Q: The target is an ABC transporter ATP-binding protein from Gammaproteobacteria.

Target sequence: MSLIVTRNLTKRYGSKTALDDVSLQVEAGAPVALVGPNGAGKTTLMSLMCGYIQPDGGSLEILGHVPGSRQLLGKVCALPQDALLDPNFSVGEQLSFFASLQGFSAKDARREAERVLELVELKDAARHKPTALSHGMGKRVAIAQALIGTPQLVLLDEPTAGLDPANARAVRELISHASEQTTFLISSHNLEELERLCDTVLYLDKGKLSQSLSIKSESVERFLTLSLQDSAGEELGDKLSTLPGVHSVKRQHNGREFIIGFEPASRDYGLEKAALELLAIEGIRYRQLLNGKSLEDKLFS

Starting binder: MKTSKMTQEELIKYIAELAKEFREKNGGDSEDLFEYIRKALKELKKDFGIDNADLVYFYQAFLWFLNLR

In silico complex, binder last:
Amino acid sequence: MSLIVTRNLTKRYGSKTALDDVSLQVEAGAPVALVGPNGAGKTTLMSLMCGYIQPDGGSLEILGHVPGSRQLLGKVCALPQDALLDPNFSVGEQLSFFASLQGFSAKDARREAERVLELVELKDAARHKPTALSHGMGKRVAIAQALIGTPQLVLLDEPTAGLDPANARAVRELISHASEQTTFLISSHNLEELERLCDTVLYLDKGKLSQSLSIKSESVERFLTLSLQDSAGEELGDKLSTLPGVHSVKRQHNGREFIIGFEPASRDYGLEKAALELLAIEGIRYRQLLNGKSLEDKLFS
Amino acid sequence: MKTSKMTQEELIKYIAELAKEFREKNGGDSEDLFEYIRKALKELKKDFGIDNADLVYFYQAFLWFLNLR
């Protein structure tokens, strides 16, 4: 059953159309990326999913319910980009408070606070106030608060914005781990950081959904992307074309990348092995072998 | 005494107005923020008769609106 469904969803602010005829469908599971430039309508769409604003046209359902309905209580949570923590209370105290608002008993609220802190690997930080946390630790605690009650959907608005690379990676790893029980919708303007994390990408621009991709869709035709250390000429492309099942080879990035279209014969990795053996014979070093196309090539090819 | 429940729309409008007022008075960045939230939650429960489900919704929505630019 679909987690999120919109049909011709439209939202206006005066003369500005923030969302224009947006139709999409999201399944529960791996994280979903909501990508686009600032002002594309990402926050407006997320605000509609929370029920904080009302659409001007079309419809939107979360788990088959209108956003903000009582049937969704504890099932949907949203975290703004610069989520704040209460500086007057320890991390453990404020997480317990939030759990108690959801109806947990005092005992169960403390257990739930401990559970989500362990999830973000900050169990030892429970006695600290937010002022004693690094910026990255504070972000992970905010995400832990969003996970209280094991919601089915969590919306994260630019969760890695302003973080250094190490902290951004830690947040992505946290999301990956937590996604076993919770579906995340993550807004970002940086597609590359989400490529390994997300199975579905929704590209929003000027209020319109311009692309919707599912990385796990079934296909008769498969692709293998071969990235090289050094440029190779068309001769490599010709040799790759002779491999079993190959029907196309596209050389790009001045010979540093080859996209190989093939028809799968079995799940024995026969083409991958043959391609790597060919590289070894030719003395060609590779950087990456990707099953499929890059997100950029999927979105813009 | 107020015995009528707020509709969801009325509650959301109330929350958005509170967030705007807090931002205008405090710049939106104050150690008193969460005391303000707790006071508002207590008043909503006491004076308007909203239940715990609506209090959770208020807490999350208030922080969301406060963070909008």

A: The structures and binding effects here are computed estimates, not measurements.

Q: The binder's Arg38 forms a salt bridge with target Asp86 and rests on Phe89. Is alanine in place of Arg38 predicted to weaken or strengthen the association?

A: Neither. Alanine has no steady contact, but binder Leu33 gains a backbone hydrogen bond to target Asp86. The salt bridge seems dispensable.

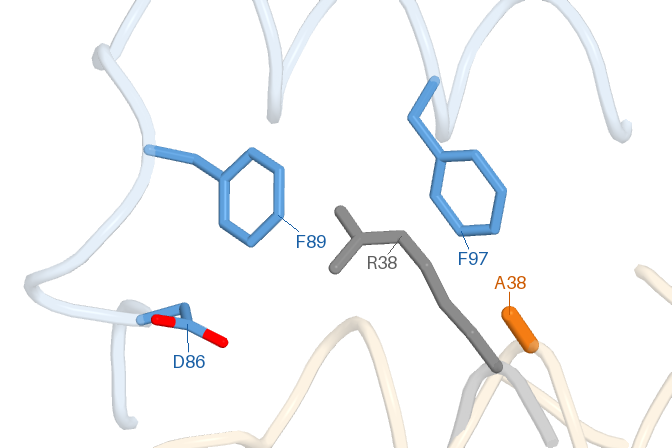
Alanine in place of Arg38 near target Asp86, Phe89 and Phe97, with the old side chain gray, the new orange and the target blue. The close-ups each come from a single predicted structure, whose polar contacts are dashed; the description keeps to bonds found in a majority of the models.

Q: Binder Trp64 lies against target Met46, Tyr52, Ala78, Leu79, Pro80 and Asp157, and hydrogen-bonds to Ser47. Predicted gain, loss or no change from phenylalanine in its place?

A: Loss. No reliable bound arrangement emerges. The smaller ring cannot donate that hydrogen bond and probably underfills the pocket.

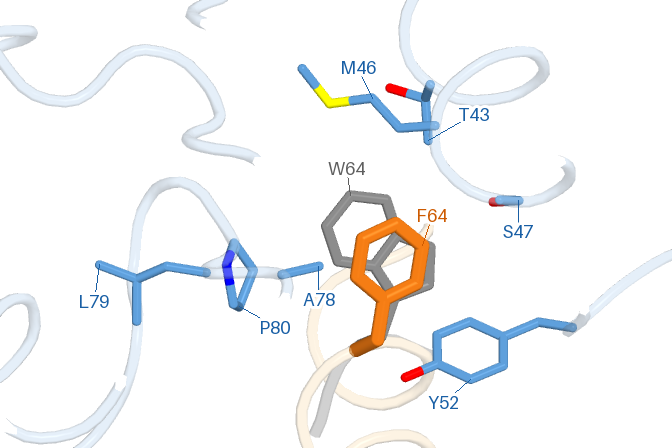
Phenylalanine in place of Trp64, with target Met46, Ser47, Tyr52 and Pro80.

Q: Binder Ala61 touches target Tyr52. Does methionine in place of Ala61 weaken or strengthen modelled binding?

A: Weakens it. Methionine still meets Tyr52, but binder Ala53 and Asn67 lose contacts, suggesting that the bulk nudges their helix.

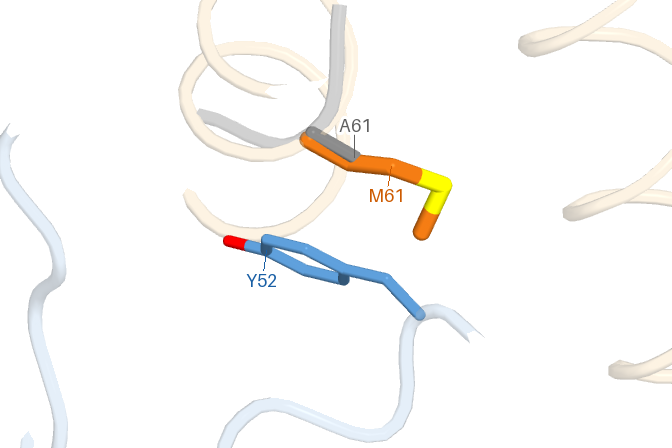
Methionine in place of Ala61, beside target Tyr52.

Q: With tyrosine in place of Ala61, facing that same target ring, how would the binder fare against the parent sequence?

A: Likely far worse. The complex cannot be modelled with confidence, perhaps because a large, rigid ring has no room there.

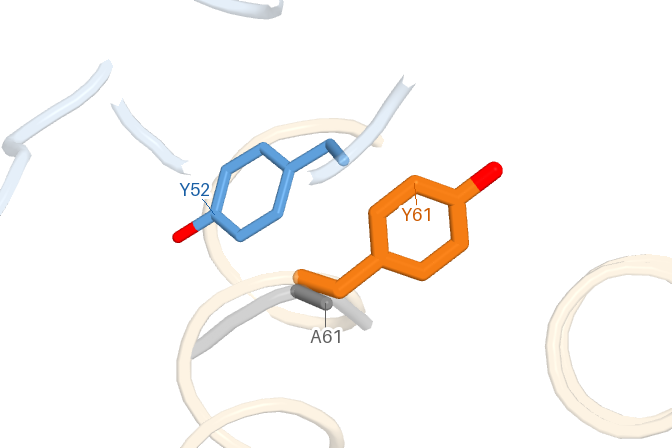
Tyrosine in place of Ala61, beside target Tyr52.

Q: Binder Lys5, in a loop, has no lasting target contact. Does tryptophan in place of Lys5 leave less predicted affinity?

A: No, about the same. Some contacts shift elsewhere, but tryptophan finds no steady partner either.

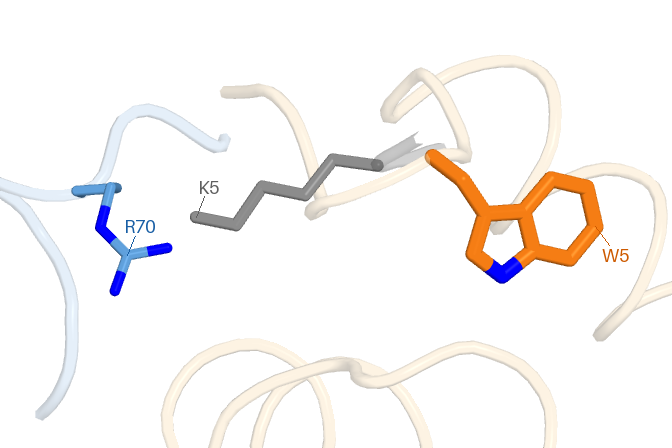
Tryptophan in place of Lys5, with target Arg70.

Q: Tell me what leucine in place of the binder's Ala61, against target Tyr52, does to computed affinity.

A: Lowers it. Leucine reaches only Tyr52, and binder Asn67 loses its hydrogen bond to the backbone of target Asp82. All three larger residues fare worse, which suggests a tight space.

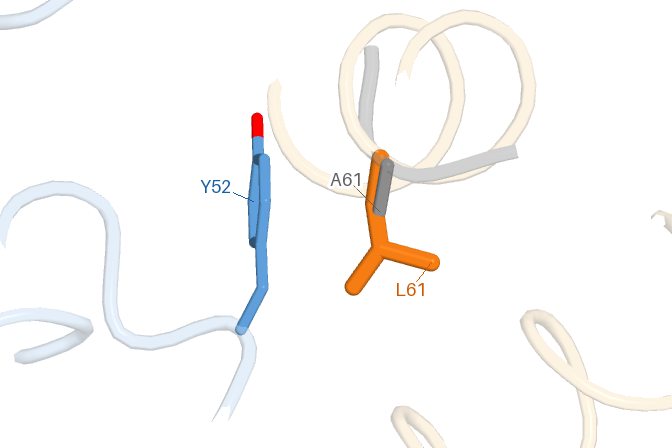
Leucine in place of Ala61, beside target Tyr52.

Q: The binder's loop residue Ser30 has no steady partner. Is proline in place of Ser30 expected to weaken or strengthen the association?

A: Strengthen it, so this becomes the parent sequence. Proline nestles against target Leu84 and Pro87. The backbones of binder Asp32 and Leu33 hydrogen-bond to target Asp86, while Arg38 gives up its salt bridge. Proline may stiffen the loop as well as adding nonpolar contact.

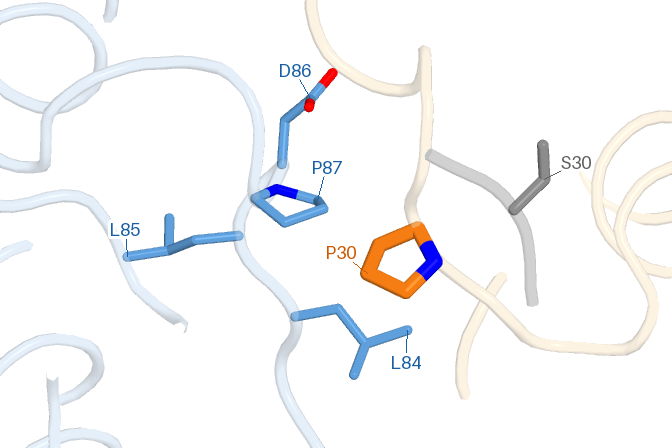
Proline in place of Ser30, with target Leu84, Leu85, Asp86 and Pro87.

Q: Binder Glu31 only grazes target Asp86, Pro87 and Asn88. Predicted gain, loss or no change from serine in its place?

A: Gain, and the swap is kept. Serine grazes the same residues, so contacts don't explain it. Removing a negative charge near Asp86 may help.

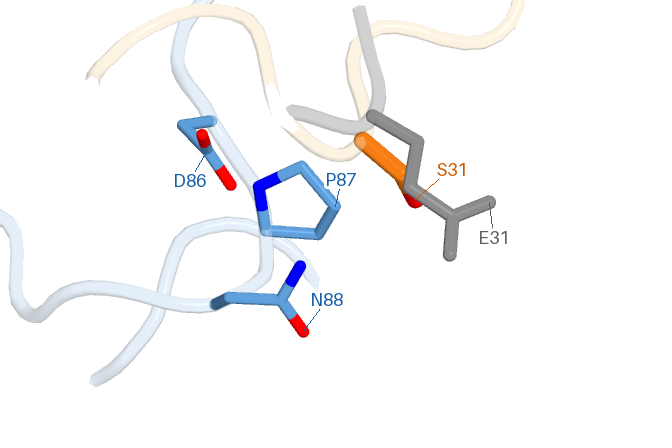
Serine in place of Glu31, near target Asp86, Pro87 and Asn88.

Q: This step puts arginine in place of binder Ala53, which skims target Arg70 and Leu73, and phenylalanine in place of Asn67, which touches target Pro80 and Asp82. Does modelled binding weaken or strengthen?

A: It strengthens, and both swaps join the parent sequence. Phe67 keeps those neighbours and adds target Ala83 and Leu84, while Arg53 sits near the like-charged Arg70. Broader nonpolar contact may outweigh repulsion, but neither swap can be credited alone.

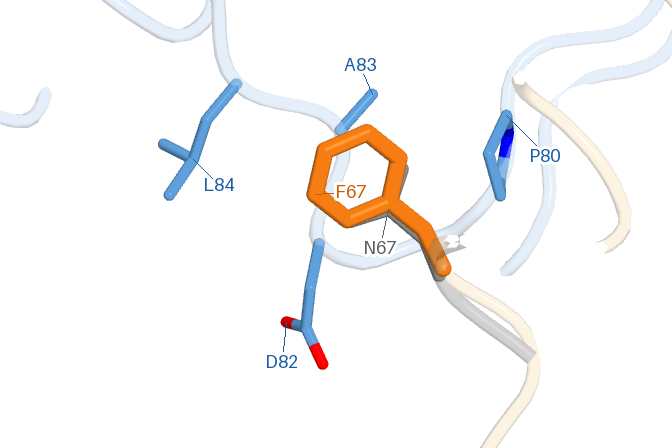
Phenylalanine in place of Asn67, with target Pro80, Asp82, Ala83 and Leu84.

Q: Binder Arg38 now leans on target Phe97, and Trp64's pocket includes target Thr43. How would valine in place of Arg38, with phenylalanine in place of Trp64, fare?

A: Likely worse than the parent sequence. Valine still touches Phe97, but Phe64 reaches only target Ser47, Tyr52 and Ala78, without the hydrogen bond. Its earlier loss alone makes phenylalanine the likelier cause.

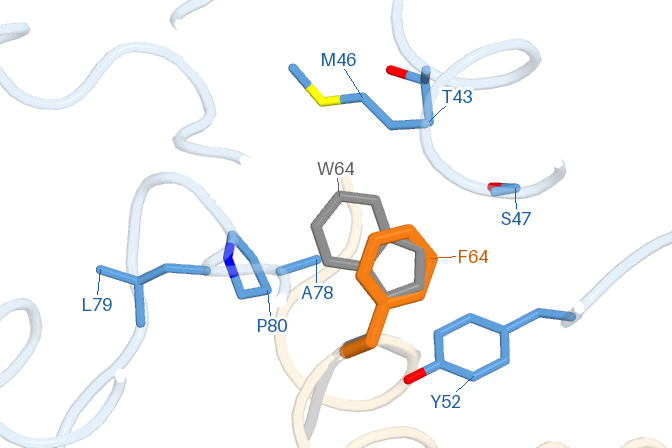
Phenylalanine in place of Trp64, with target Ser47, Tyr52, Ala78 and Pro80.

Q: Take lysine in place of binder Arg38, on target Phe97, and glutamine in place of Leu68, on target Thr43. Is less predicted affinity retained?

A: No, about the same. Lysine keeps the Phe97 contact, while glutamine merely brushes Thr43 and Pro80. Neither original side chain appears essential.

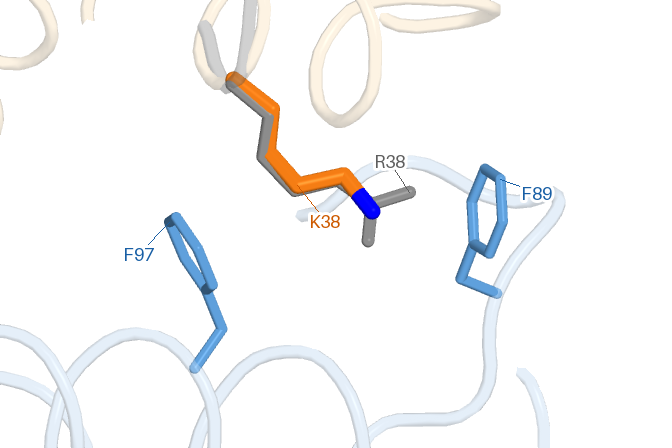
Lysine in place of Arg38, with target Phe89 and Phe97.

Q: Binder Tyr59 sits against target Phe97, Phe98 and Leu101. Tell me what leucine in its place does to computed affinity.

A: Lowers it. Leucine misses Phe97, and binder Val56 and Gln60 lose touch with Phe98. This hydrophobic patch seems to need the broader aromatic ring.

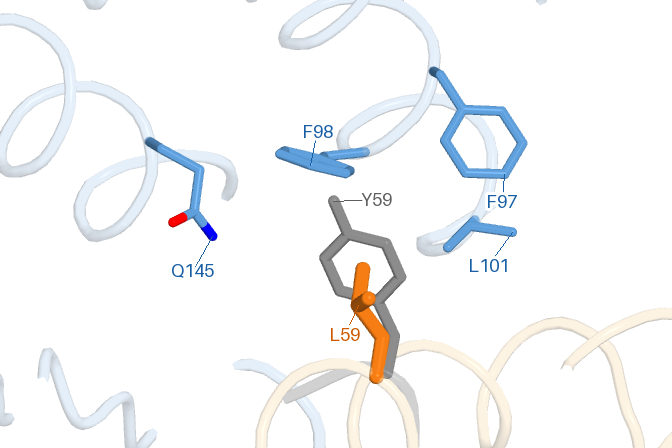
Leucine in place of Tyr59, with target Phe97, Phe98 and Leu101.

Q: Binder Glu35 rests on target Phe89. Is alanine in place of Glu35 predicted to weaken or strengthen the association?

A: Neither. Alanine hardly reaches target Asp86 and Phe89, so glutamate's contact probably contributes little.

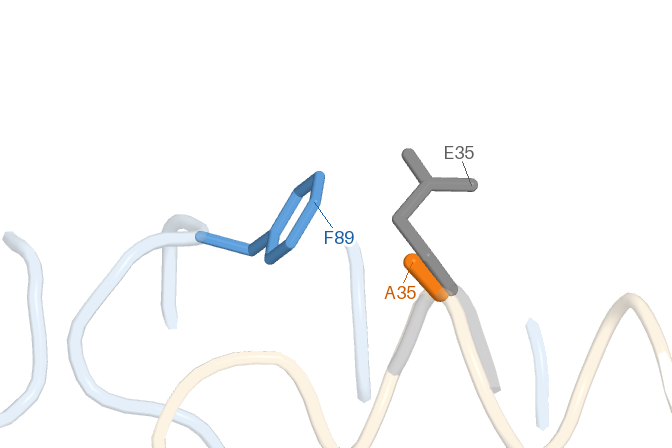
Alanine in place of Glu35, near target Phe89.

Q: Binder Leu33 touches target Asp86 and bonds to it through the backbone, while Phe67 covers target Pro80, Asp82, Ala83 and Leu84. Predicted gain, loss or no change from histidine in place of Leu33 with methionine in place of Phe67?

A: No real change. Histidine keeps both interactions, as a backbone bond needs no particular side chain. Methionine holds only Pro80 and Ala83, and binder Asp32 trades its hydrogen bond to target Asp86 for one to Asn88. The effects could be small or offsetting.

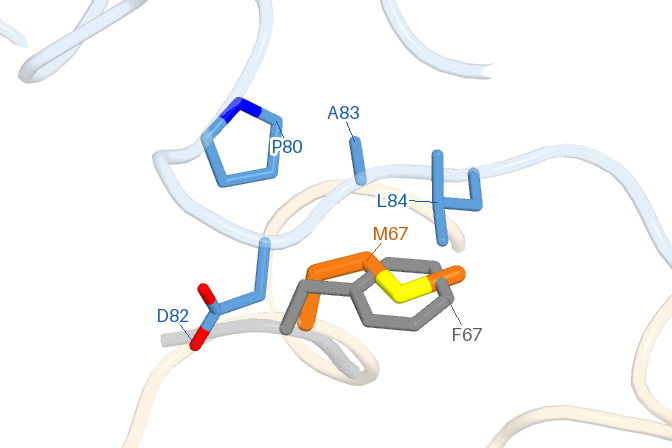
Methionine in place of Phe67, with target Pro80, Asp82, Ala83 and Leu84.

Q: The binder's terminal Arg69 touches target Gln81. Does serine in its place weaken or strengthen modelled binding?

A: Neither; it's steady. The contact disappears, but one at a presumably mobile chain end may be worth little.

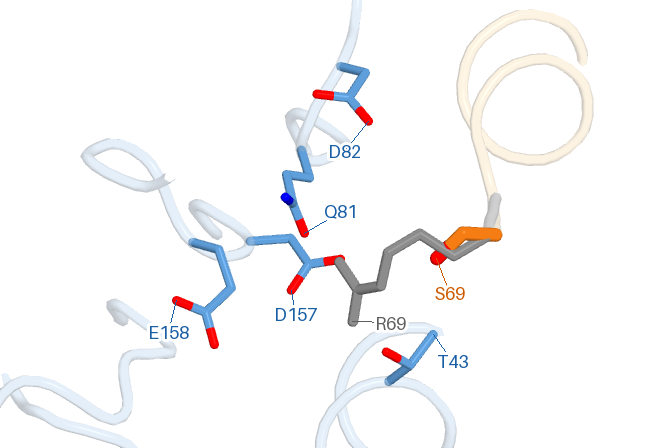
Serine in place of Arg69, with target Thr43, Gln81, Asp82 and Asp157.

Q: Binder Trp64 fills the pocket around target Tyr52 and bonds to Ser47. How would leucine in place of Trp64 fare?

A: Likely far worse than the parent sequence. Leucine touches only target Tyr52 and Pro80, and the hydrogen bond is gone. Hydrophobicity alone apparently cannot replace tryptophan's size and polar NH.

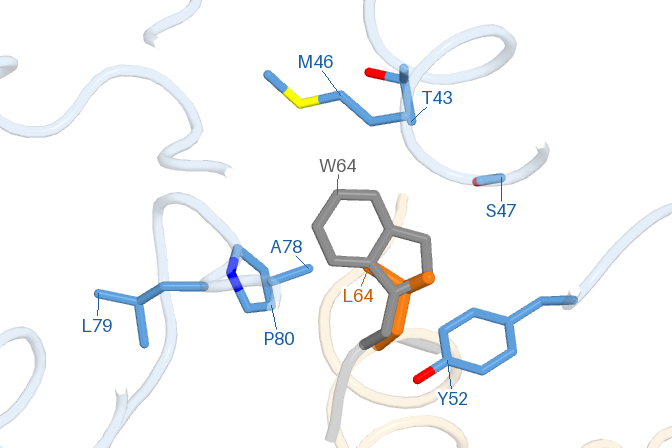
Leucine in place of Trp64, with target Met46, Ser47, Tyr52 and Pro80.

Q: Which design comes out best overall?

A: The one carrying Pro30, Ser31, Arg53 and Phe67. It is predicted to bind far better than the start, with a confidently modelled interface.

Final binder: MKTSKMTQEELIKYIAELAKEFREKNGGDPSDLFEYIRKALKELKKDFGIDNRDLVYFYQAFLWFLFLR

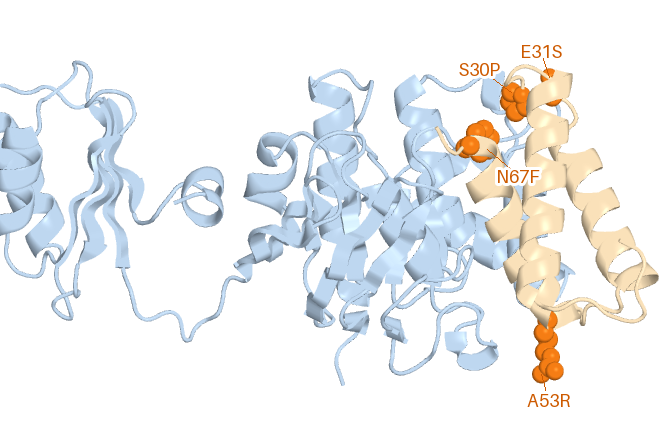
The final complex, with the target pale blue, the binder pale orange and the changed side chains as orange spheres.

Q: What does this target want from a binder?

A: The predictions favor a helix carrying tryptophan at position 64, in the pocket by target Ser47 and Tyr52, and tyrosine at 59, against target Phe97, Phe98 and Leu101. Between them, position 61 does best with a small alanine.

Along the target's Leu84 to Asn88 loop, they favor proline at binder position 30, serine over glutamate at 31, and backbone hydrogen bonds to target Asp86. Phenylalanine at 67, over target Pro80 and Leu84, is favored together with arginine at 53, though their separate shares are unknown.

Binder positions 5, 35, 38 and 69 look tolerant. The swaps to avoid, by these predictions, are those that shrink the aromatics at 59 and 64 or add bulk at 61.